Mutational analysis of a nanobody designed against a ParD-like antitoxin

The starting design is a 117-residue nanobody that sits against a largely helical surface of its target, the ParD-like antitoxin of a bacterial type II toxin-antitoxin system. Nothing here is measured: all structures and outcomes are computational predictions.

Target sequence: MATRSIRIDEELCKHAEKIGNAEHRSMPMQIEYWAKIGHLVLENPDLPVEFIQEILKAKSLRDEKEPFAFRDEN

Starting design: QLQLVESGGGLVQAGGSLRLSCTASGSVDNMGWFRQGPGKEREFVAVIVLITGSTYYVDSVKGRFTISRDNAKNTLYLQMNSLKSEDTAVYYCAAENLEGGILYRYWGKGTRVTVSS

This is the structural model for those sequences.
């Protein structure tokens, strides 16, 4: 997976680290999660935020499993 | 290219029922039903998270419409009961596999539902 380094405001990084620790995400992963939520909410203003959050959670779990590719792999 | 094919629309009297179907040509992470009534913007009707089975509805259809999925047939359903004239619209099936951050990239051509009094 390709990644890029960026500079982020220190106050935001501290908040992301605190919340990320409670949610089992590194600080960069927490910031990335927030950015994805923000993007999808703005693109889909009539959909429930809870639905958007659940979709991203399901995709994160799928992505962790896809590298192992157990099912229907012939 | 993922394709979605809706069916089941038609003319029905108020108080009646219809069941819409949508078949997807490939794997998707979420699906939903949207509708566009005459002179209105498209609005969400019901959406489902396929992995968890969680469903969400617009308030105007709660208790009357039920979204469901048959994973073996790769088919999404919308059971519409107690139909009202306000439900008259073209109903669209939509889906996404979350490649690139768009919730609903793929759309069917729609199936028309007309509710007469």
């Amino acid at each position: 997976m390709a990644t890029r380094s960026i500079r982020i405001d220190e106050e935001l990084c501290k908040h992301a680290e605190k919340i990320g620790n409670a949610e089992h995400r590194s600080m960069p992963m927490q910031i990335e999660y927030w950015a994805k939520i923000g993007h999808l909410v703005l693109e889909n203003p009539d959909l429930p935020v809870e639905f958007i959050q659940e979709i991203l959670k399901a995709k994160s779990l799928r992505d962790e499993k896809e590298p192992f590719a157990f099912r229907d792999e012939n | 290219q993922l394709q979605l094919v809706e069916s089941g629309g038609g003319l029905v009297q108020a108080g009646g029922s219809l069941r819409l179907s949508c078949t997807a040509s490939g794997s998707v992470d979420n699906m939903g039903w949207f509708r566009q009534g005459p002179g209105k913007e498209r609005e969400f009707v019901a959406v489902i998270v396929l992995i968890t089975g969680s469903t969400y509805y617009v308030d105007s259809v709660k208790g009357r419409f039920t979204i469901s999925r048959d994973n073996a047939k790769n088919t999404l359903y919308l059971q519409m009961n107690s139909l009202k004239s306000e439900d008259t619209a073209v109903y669209y099936c939509a889906a996404e596999n979350l490649e690139g951050g768009i919730l609903y990239r793929y759309w069917g051509k729609g199936t028309r539902v007309t509710v007469s009094s």

Numbering is sequential along each chain and follows no antibody scheme. Binder N30, V47, V49, Y56 and Y104 gather around target F51, while binder L98 and L103 cover neighbouring hydrophobic residues, including target I55 and L40. Binder T52, S54 and Y56 hydrogen-bond to target E54, and binder D29 forms a salt bridge with target R62. This design is the first baseline. All mutations are in the binder, and a mutant replaces the baseline only if it does better.

1. The binder is altered by G101L, at a glycine that only grazes target H39 and L40. Its predicted grip tightens. L101 rests against target K36 and H39 and makes a backbone hydrogen bond to H39, probably covering surface that glycine leaves exposed. This mutant becomes the baseline.

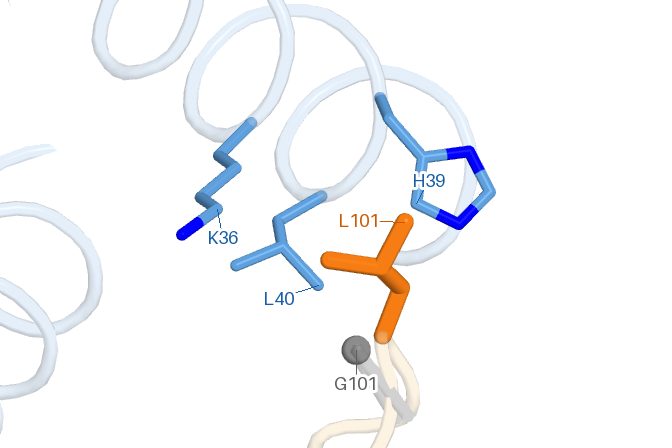
G101L is shown with target K36, H39 and L40, with the old side chain gray, the new one orange and target residues blue. Each close-up shows one of several predicted models, with close polar atoms joined by dashes; some don't hold up in repeat predictions, and the text doesn't count them.

2. Y56R, L101D and L103V are combined. Y56 contacts target P48, E50, F51 and E54; L101 meets target K36 and H39; and L103 lies against target L40, N44, I52 and I55. Predicted binding with these mutations worsens, and no reliable pose emerges. Two new charges and a shorter side chain may erode hydrophobic contact, but their effects cannot be separated.

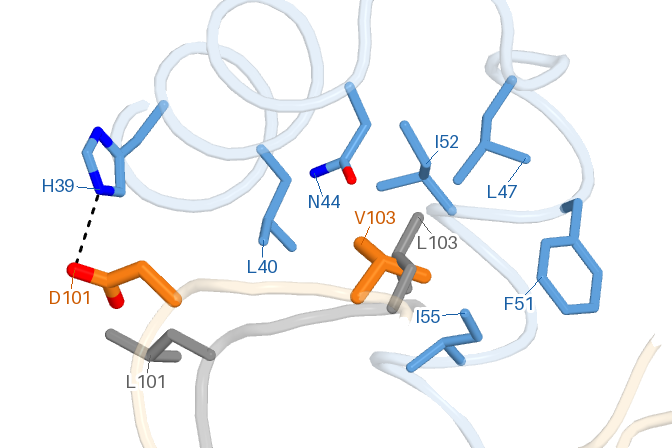
L103V and L101D are shown with target H39, L40, N44, L47, F51, I52 and I55.

3. E99R reverses the charge of a residue that forms a salt bridge with target K59. In our computational screen, it is predicted to leave binding about unchanged. R99 finds no lasting partner on the target, which suggests that the bridge contributes little. The baseline keeps E99.

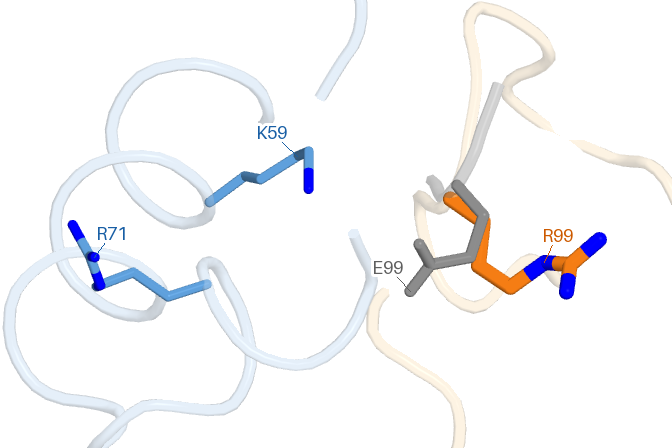
E99R is shown with target K59 and R71.

4. V49W enlarges a valine lying against target F51, E54 and I55, and L101E replaces the leucine beside target K36 and H39. For this pair, the model expects binding to fall sharply. It cannot place the binder with confidence. Tryptophan may crowd the centre of the interface, and glutamate may be a poor substitute for leucine's nonpolar surface.

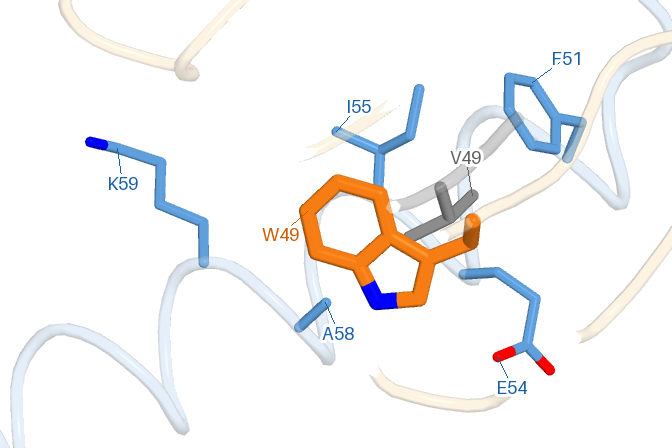
V49W is shown with target F51, E54, I55, A58 and K59.

5. S27E, V49W and L101T change a serine with no stable target contact, the valine on target F51, E54 and I55, and the leucine on target K36 and H39. Predicted binding after these mutations is far worse than that of the baseline, and the pose is uncertain. Sharing V49W with mutant 4 makes bulk at position 49 a suspect, although both mutants also give up L101.

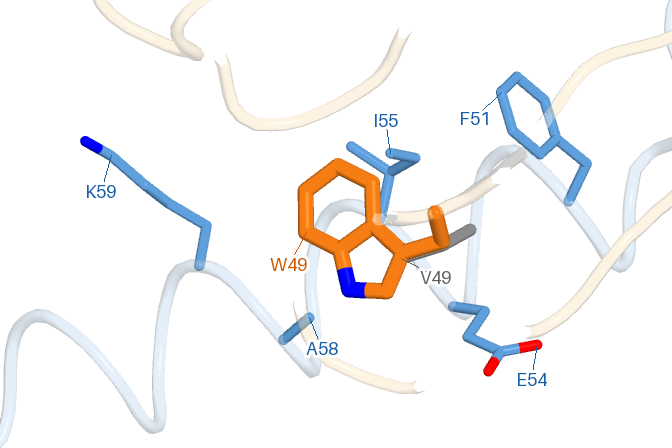
V49W is shown with target F51, E54, I55, A58 and K59, with the mutant laid onto the earlier design's pose.

6. The binder is altered by V47M, T52H and L101Q. V47 touches target F51, T52 hydrogen-bonds to target E54, and L101 lies along target K36 and H39. The modelled grip loosens greatly, leaving no dependable pose. Larger residues may fit badly near target F51 and E54, and the leucine is lost too, so no single cause can be assigned.

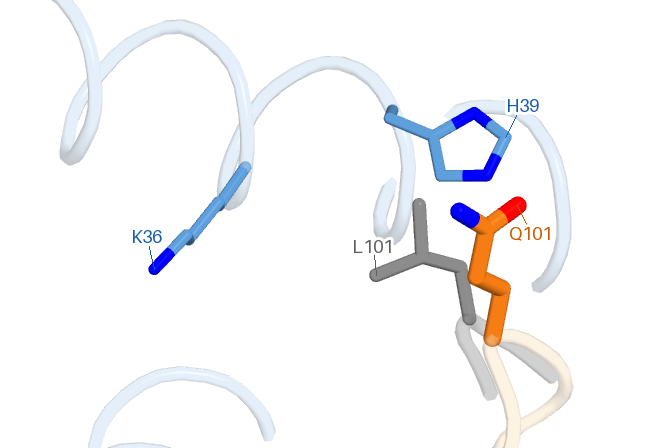
L101Q is shown with target K36 and H39.

7. D29Q, S54K and L98Y come together. D29 pairs with target R62, S54 hydrogen-bonds to target E54, and L98 rests on target I55 and K59. Computed binding with these mutations holds. Q29 hydrogen-bonds to the backbone of target I55, and both Q29 and Y98 touch target R62. Binder K54 forms a salt bridge with target E54 but sits near the like charge of target K57. Elsewhere, binder I51 loses target R62 and binder L103 loses target I52. Gains and losses may cancel, and the baseline stays.

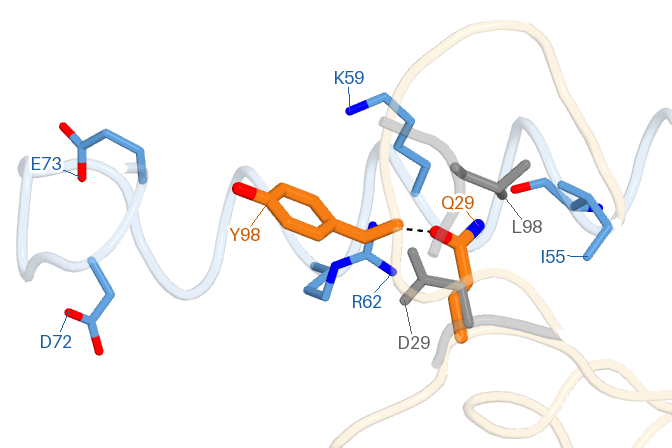
L98Y and D29Q are shown with target I55, K59, R62, D72 and E73.

8. V49Y alone replaces the valine against target F51, E54 and I55. Our screen predicts that it weakens binding. Y49 keeps those neighbours and adds target A58, but binder I51 parts from target A58 and R62, and binder L101 loses its backbone hydrogen bond to target H39. The ring seems to fit only at the expense of other contacts, consistent with the tryptophan mutants.

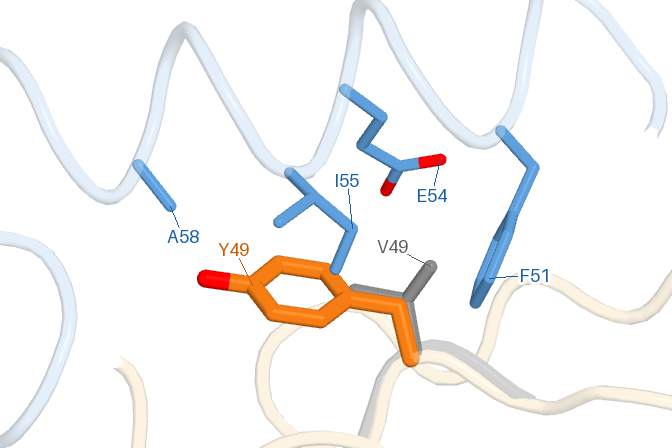
V49Y is shown with target F51, E54, I55 and A58, with the old binder laid onto the new pose.

9. N97Q, E99Y and L103S are combined. N97 has no persistent target contact, E99 pairs with target K59, and L103 covers target L40, N44, I52 and I55. For this set, the model expects binding to fall, and it offers no trustworthy pose. Since the E99 salt bridge appears dispensable, a small polar serine on a mostly hydrophobic patch is the likeliest cause, though it is not isolated.

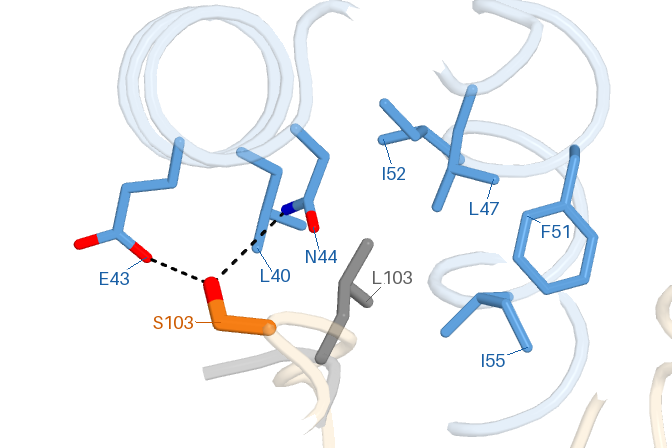
L103S is shown with target L40, E43, N44, L47, F51, I52 and I55.

10. L101Q, now on its own, replaces the leucine against target K36 and H39. Predicted binding after this mutation is worse than that of the baseline, with no well-defined pose. Glutamine is similar to leucine in size, so nonpolar character probably matters here. The drop is smaller than in mutant 6, implying that V47M, T52H or both add to the loss there.

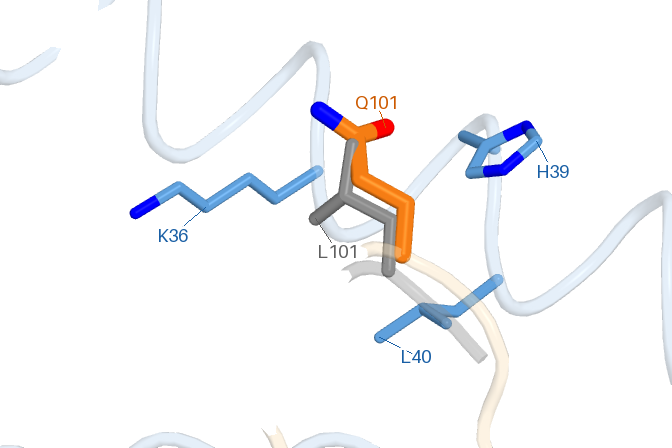
L101Q is shown with target K36, H39 and L40.

11. The binder is altered by L101K, which puts a positive charge where leucine meets target K36 and H39. Its predicted grip loosens, and its placement becomes uncertain. Repulsion from target K36 is possible, but neutral glutamine also does poorly, so loss of hydrophobic contact is the simpler reading.

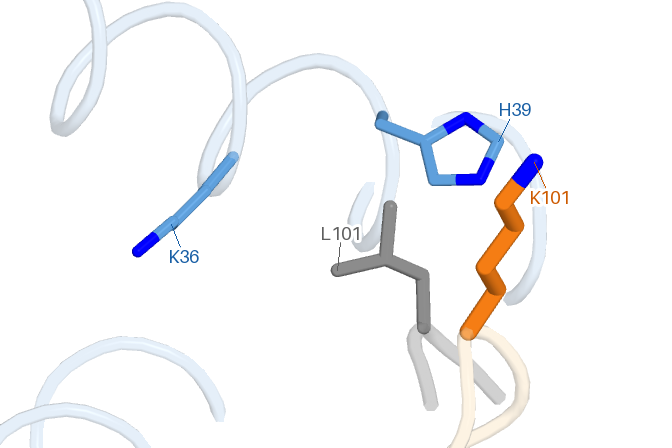
L101K is shown with target K36 and H39.

12. L98Y alone exchanges the leucine on target I55 and K59 for an aromatic residue. Modelled binding with this mutation holds. Y98 only brushes target K59 and R62, suggesting that this pose depends little on the leucine's contacts. The baseline keeps L98.

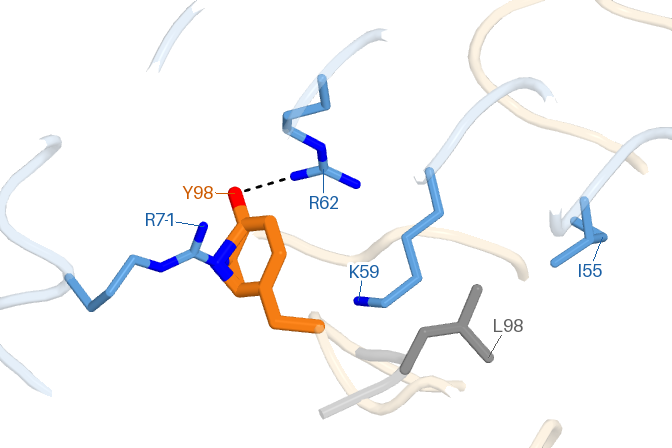
L98Y is shown with target I55, K59, R62 and R71.

13. L101S puts a small hydroxyl side chain in place of the leucine on target K36 and H39. In our computational screen, it is predicted to weaken binding, and no pose is well supported. Small, neutral and charged polar residues have now each fallen short here, which points to a preference for a nonpolar side chain.

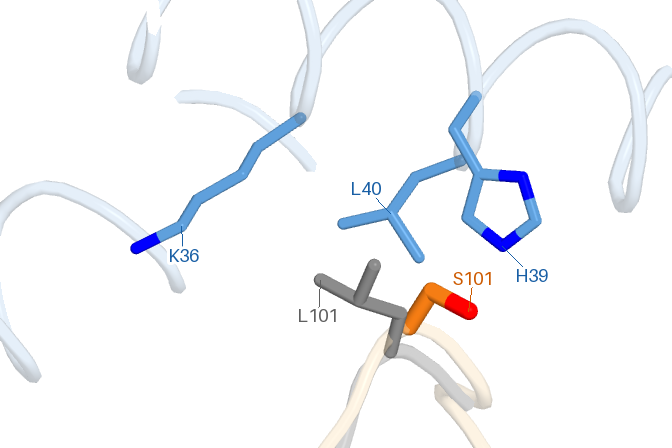
L101S is shown with target K36, H39 and L40, with the mutant laid onto the earlier design's pose.

14. Y56M replaces the tyrosine that lies across target P48, E50 and F51 and hydrogen-bonds to target E54. For this mutation, the model expects binding to fall. The pose is too uncertain to read new contacts from. Methionine lacks both the flat ring and the hydroxyl, and either loss could matter. The baseline still carries only G101L.

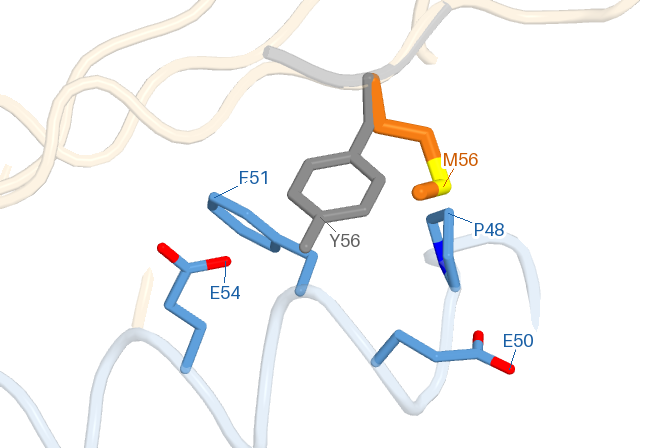
Y56M is shown with target P48, E50, F51 and E54, with the mutant laid onto the earlier design's pose.

15. I51A shortens a residue touching target A58 and R62, and E96F replaces a glutamate with no consistent target contact. Predicted binding after these mutations is far better than that of the baseline. F96 settles against target L47 and F51, A51 scarcely reaches target A58, and the pose shifts. Binder N30, Y56 and L98 gain contact with target F51, E54 and L40, respectively, while binder F44, V49 and Y56 lose target L47, I55 and P48. Trading a charge for a hydrophobic group beside target F51 plausibly helps, and alanine may allow the shift, but neither is tested alone. Both are carried forward.

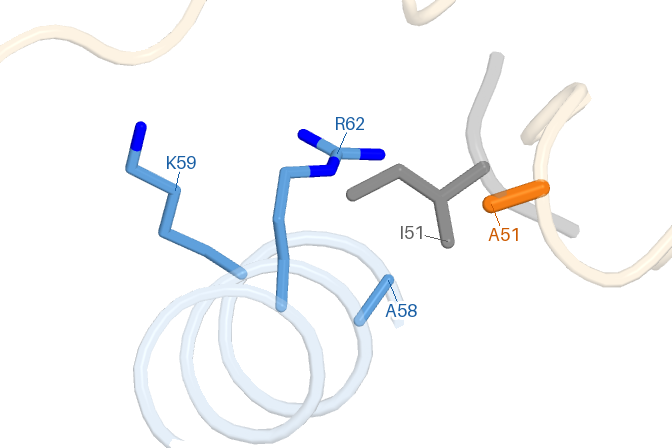
I51A is shown with target A58, K59 and R62.

16. The binder is altered by T52N, at a threonine that touches and hydrogen-bonds to target E54. Its predicted grip stays much as it was. N52 makes the same contacts, although binder S54 loses its own hydrogen bond to target E54. Either small polar residue appears to serve, and the baseline keeps T52.

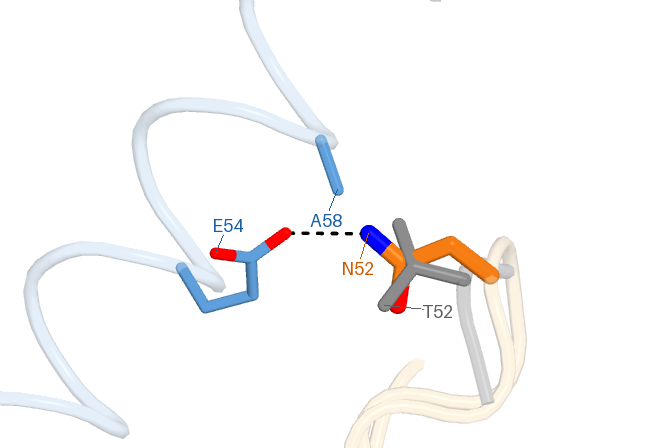
T52N is shown with target E54 and A58.

17. D29E, S54K and F96L are combined. D29 forms a salt bridge with target R62, S54 hydrogen-bonds to target E54, and F96 rests on target L47 and F51. Predicted binding with these mutations improves. E29 bridges to both target K59 and R62, and L96 keeps target F51. Binder K54 touches target E54 without the hydrogen bond and lies near the like-charged target K57. Binder T52 gains target A58, binder R105 gains target L47, and binder L98 gains a backbone hydrogen bond to target K59 while losing target L56. Glutamate's longer reach may explain the gain, but the credit cannot be divided. All three are kept.

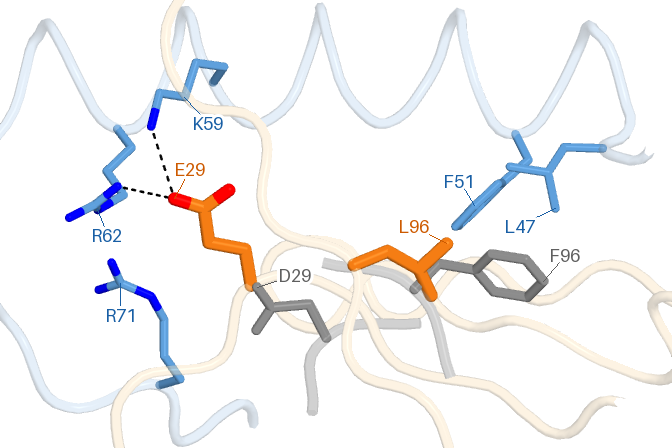
D29E and F96L are shown with target L47, F51, K59, R62 and R71.

Mutant 17 is the best design overall, differing from the start by D29E, I51A, S54K, E96L and G101L. It is predicted to bind far better than the starting design, with moderate confidence in the modelled interface.

Final design: QLQLVESGGGLVQAGGSLRLSCTASGSVENMGWFRQGPGKEREFVAVIVLATGKTYYVDSVKGRFTISRDNAKNTLYLQMNSLKSEDTAVYYCAALNLEGLILYRYWGKGTRVTVSS

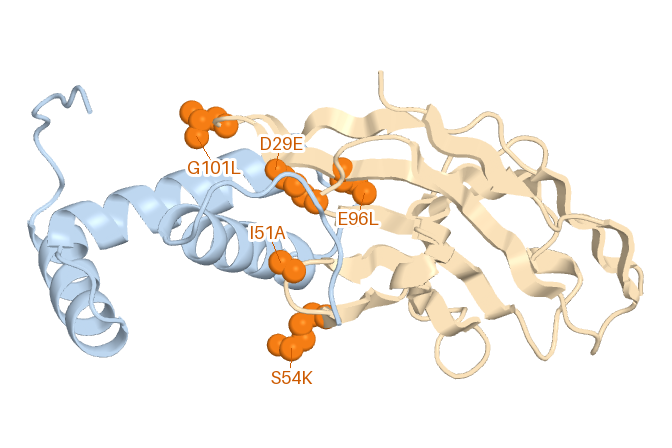
The final complex is shown with the target pale blue, the binder pale orange and the side chains that differ from the start as orange spheres.

For this target, the predictions favor a hydrophobic centre with polar contacts at its rim. Target F51 is best covered by compact valines at binder positions 47 and 49, tyrosine at 56 and a nonpolar residue at 96, accompanied here by alanine at 51. Leucine suits binder position 101, by target K36 and H39, and probably 103, by target N44 and I55. At the rim, a small hydrogen-bonding residue at binder position 52 meets target E54, glutamate at 29 reaches target K59 and R62, and binder R105 pairs with target D46. Binder positions 98 and 99 appear more tolerant. The predictions argue against polar or charged residues at 101, large aromatics at 49 and loss of the tyrosine at 56, and, less certainly, against shortening the leucine at 103.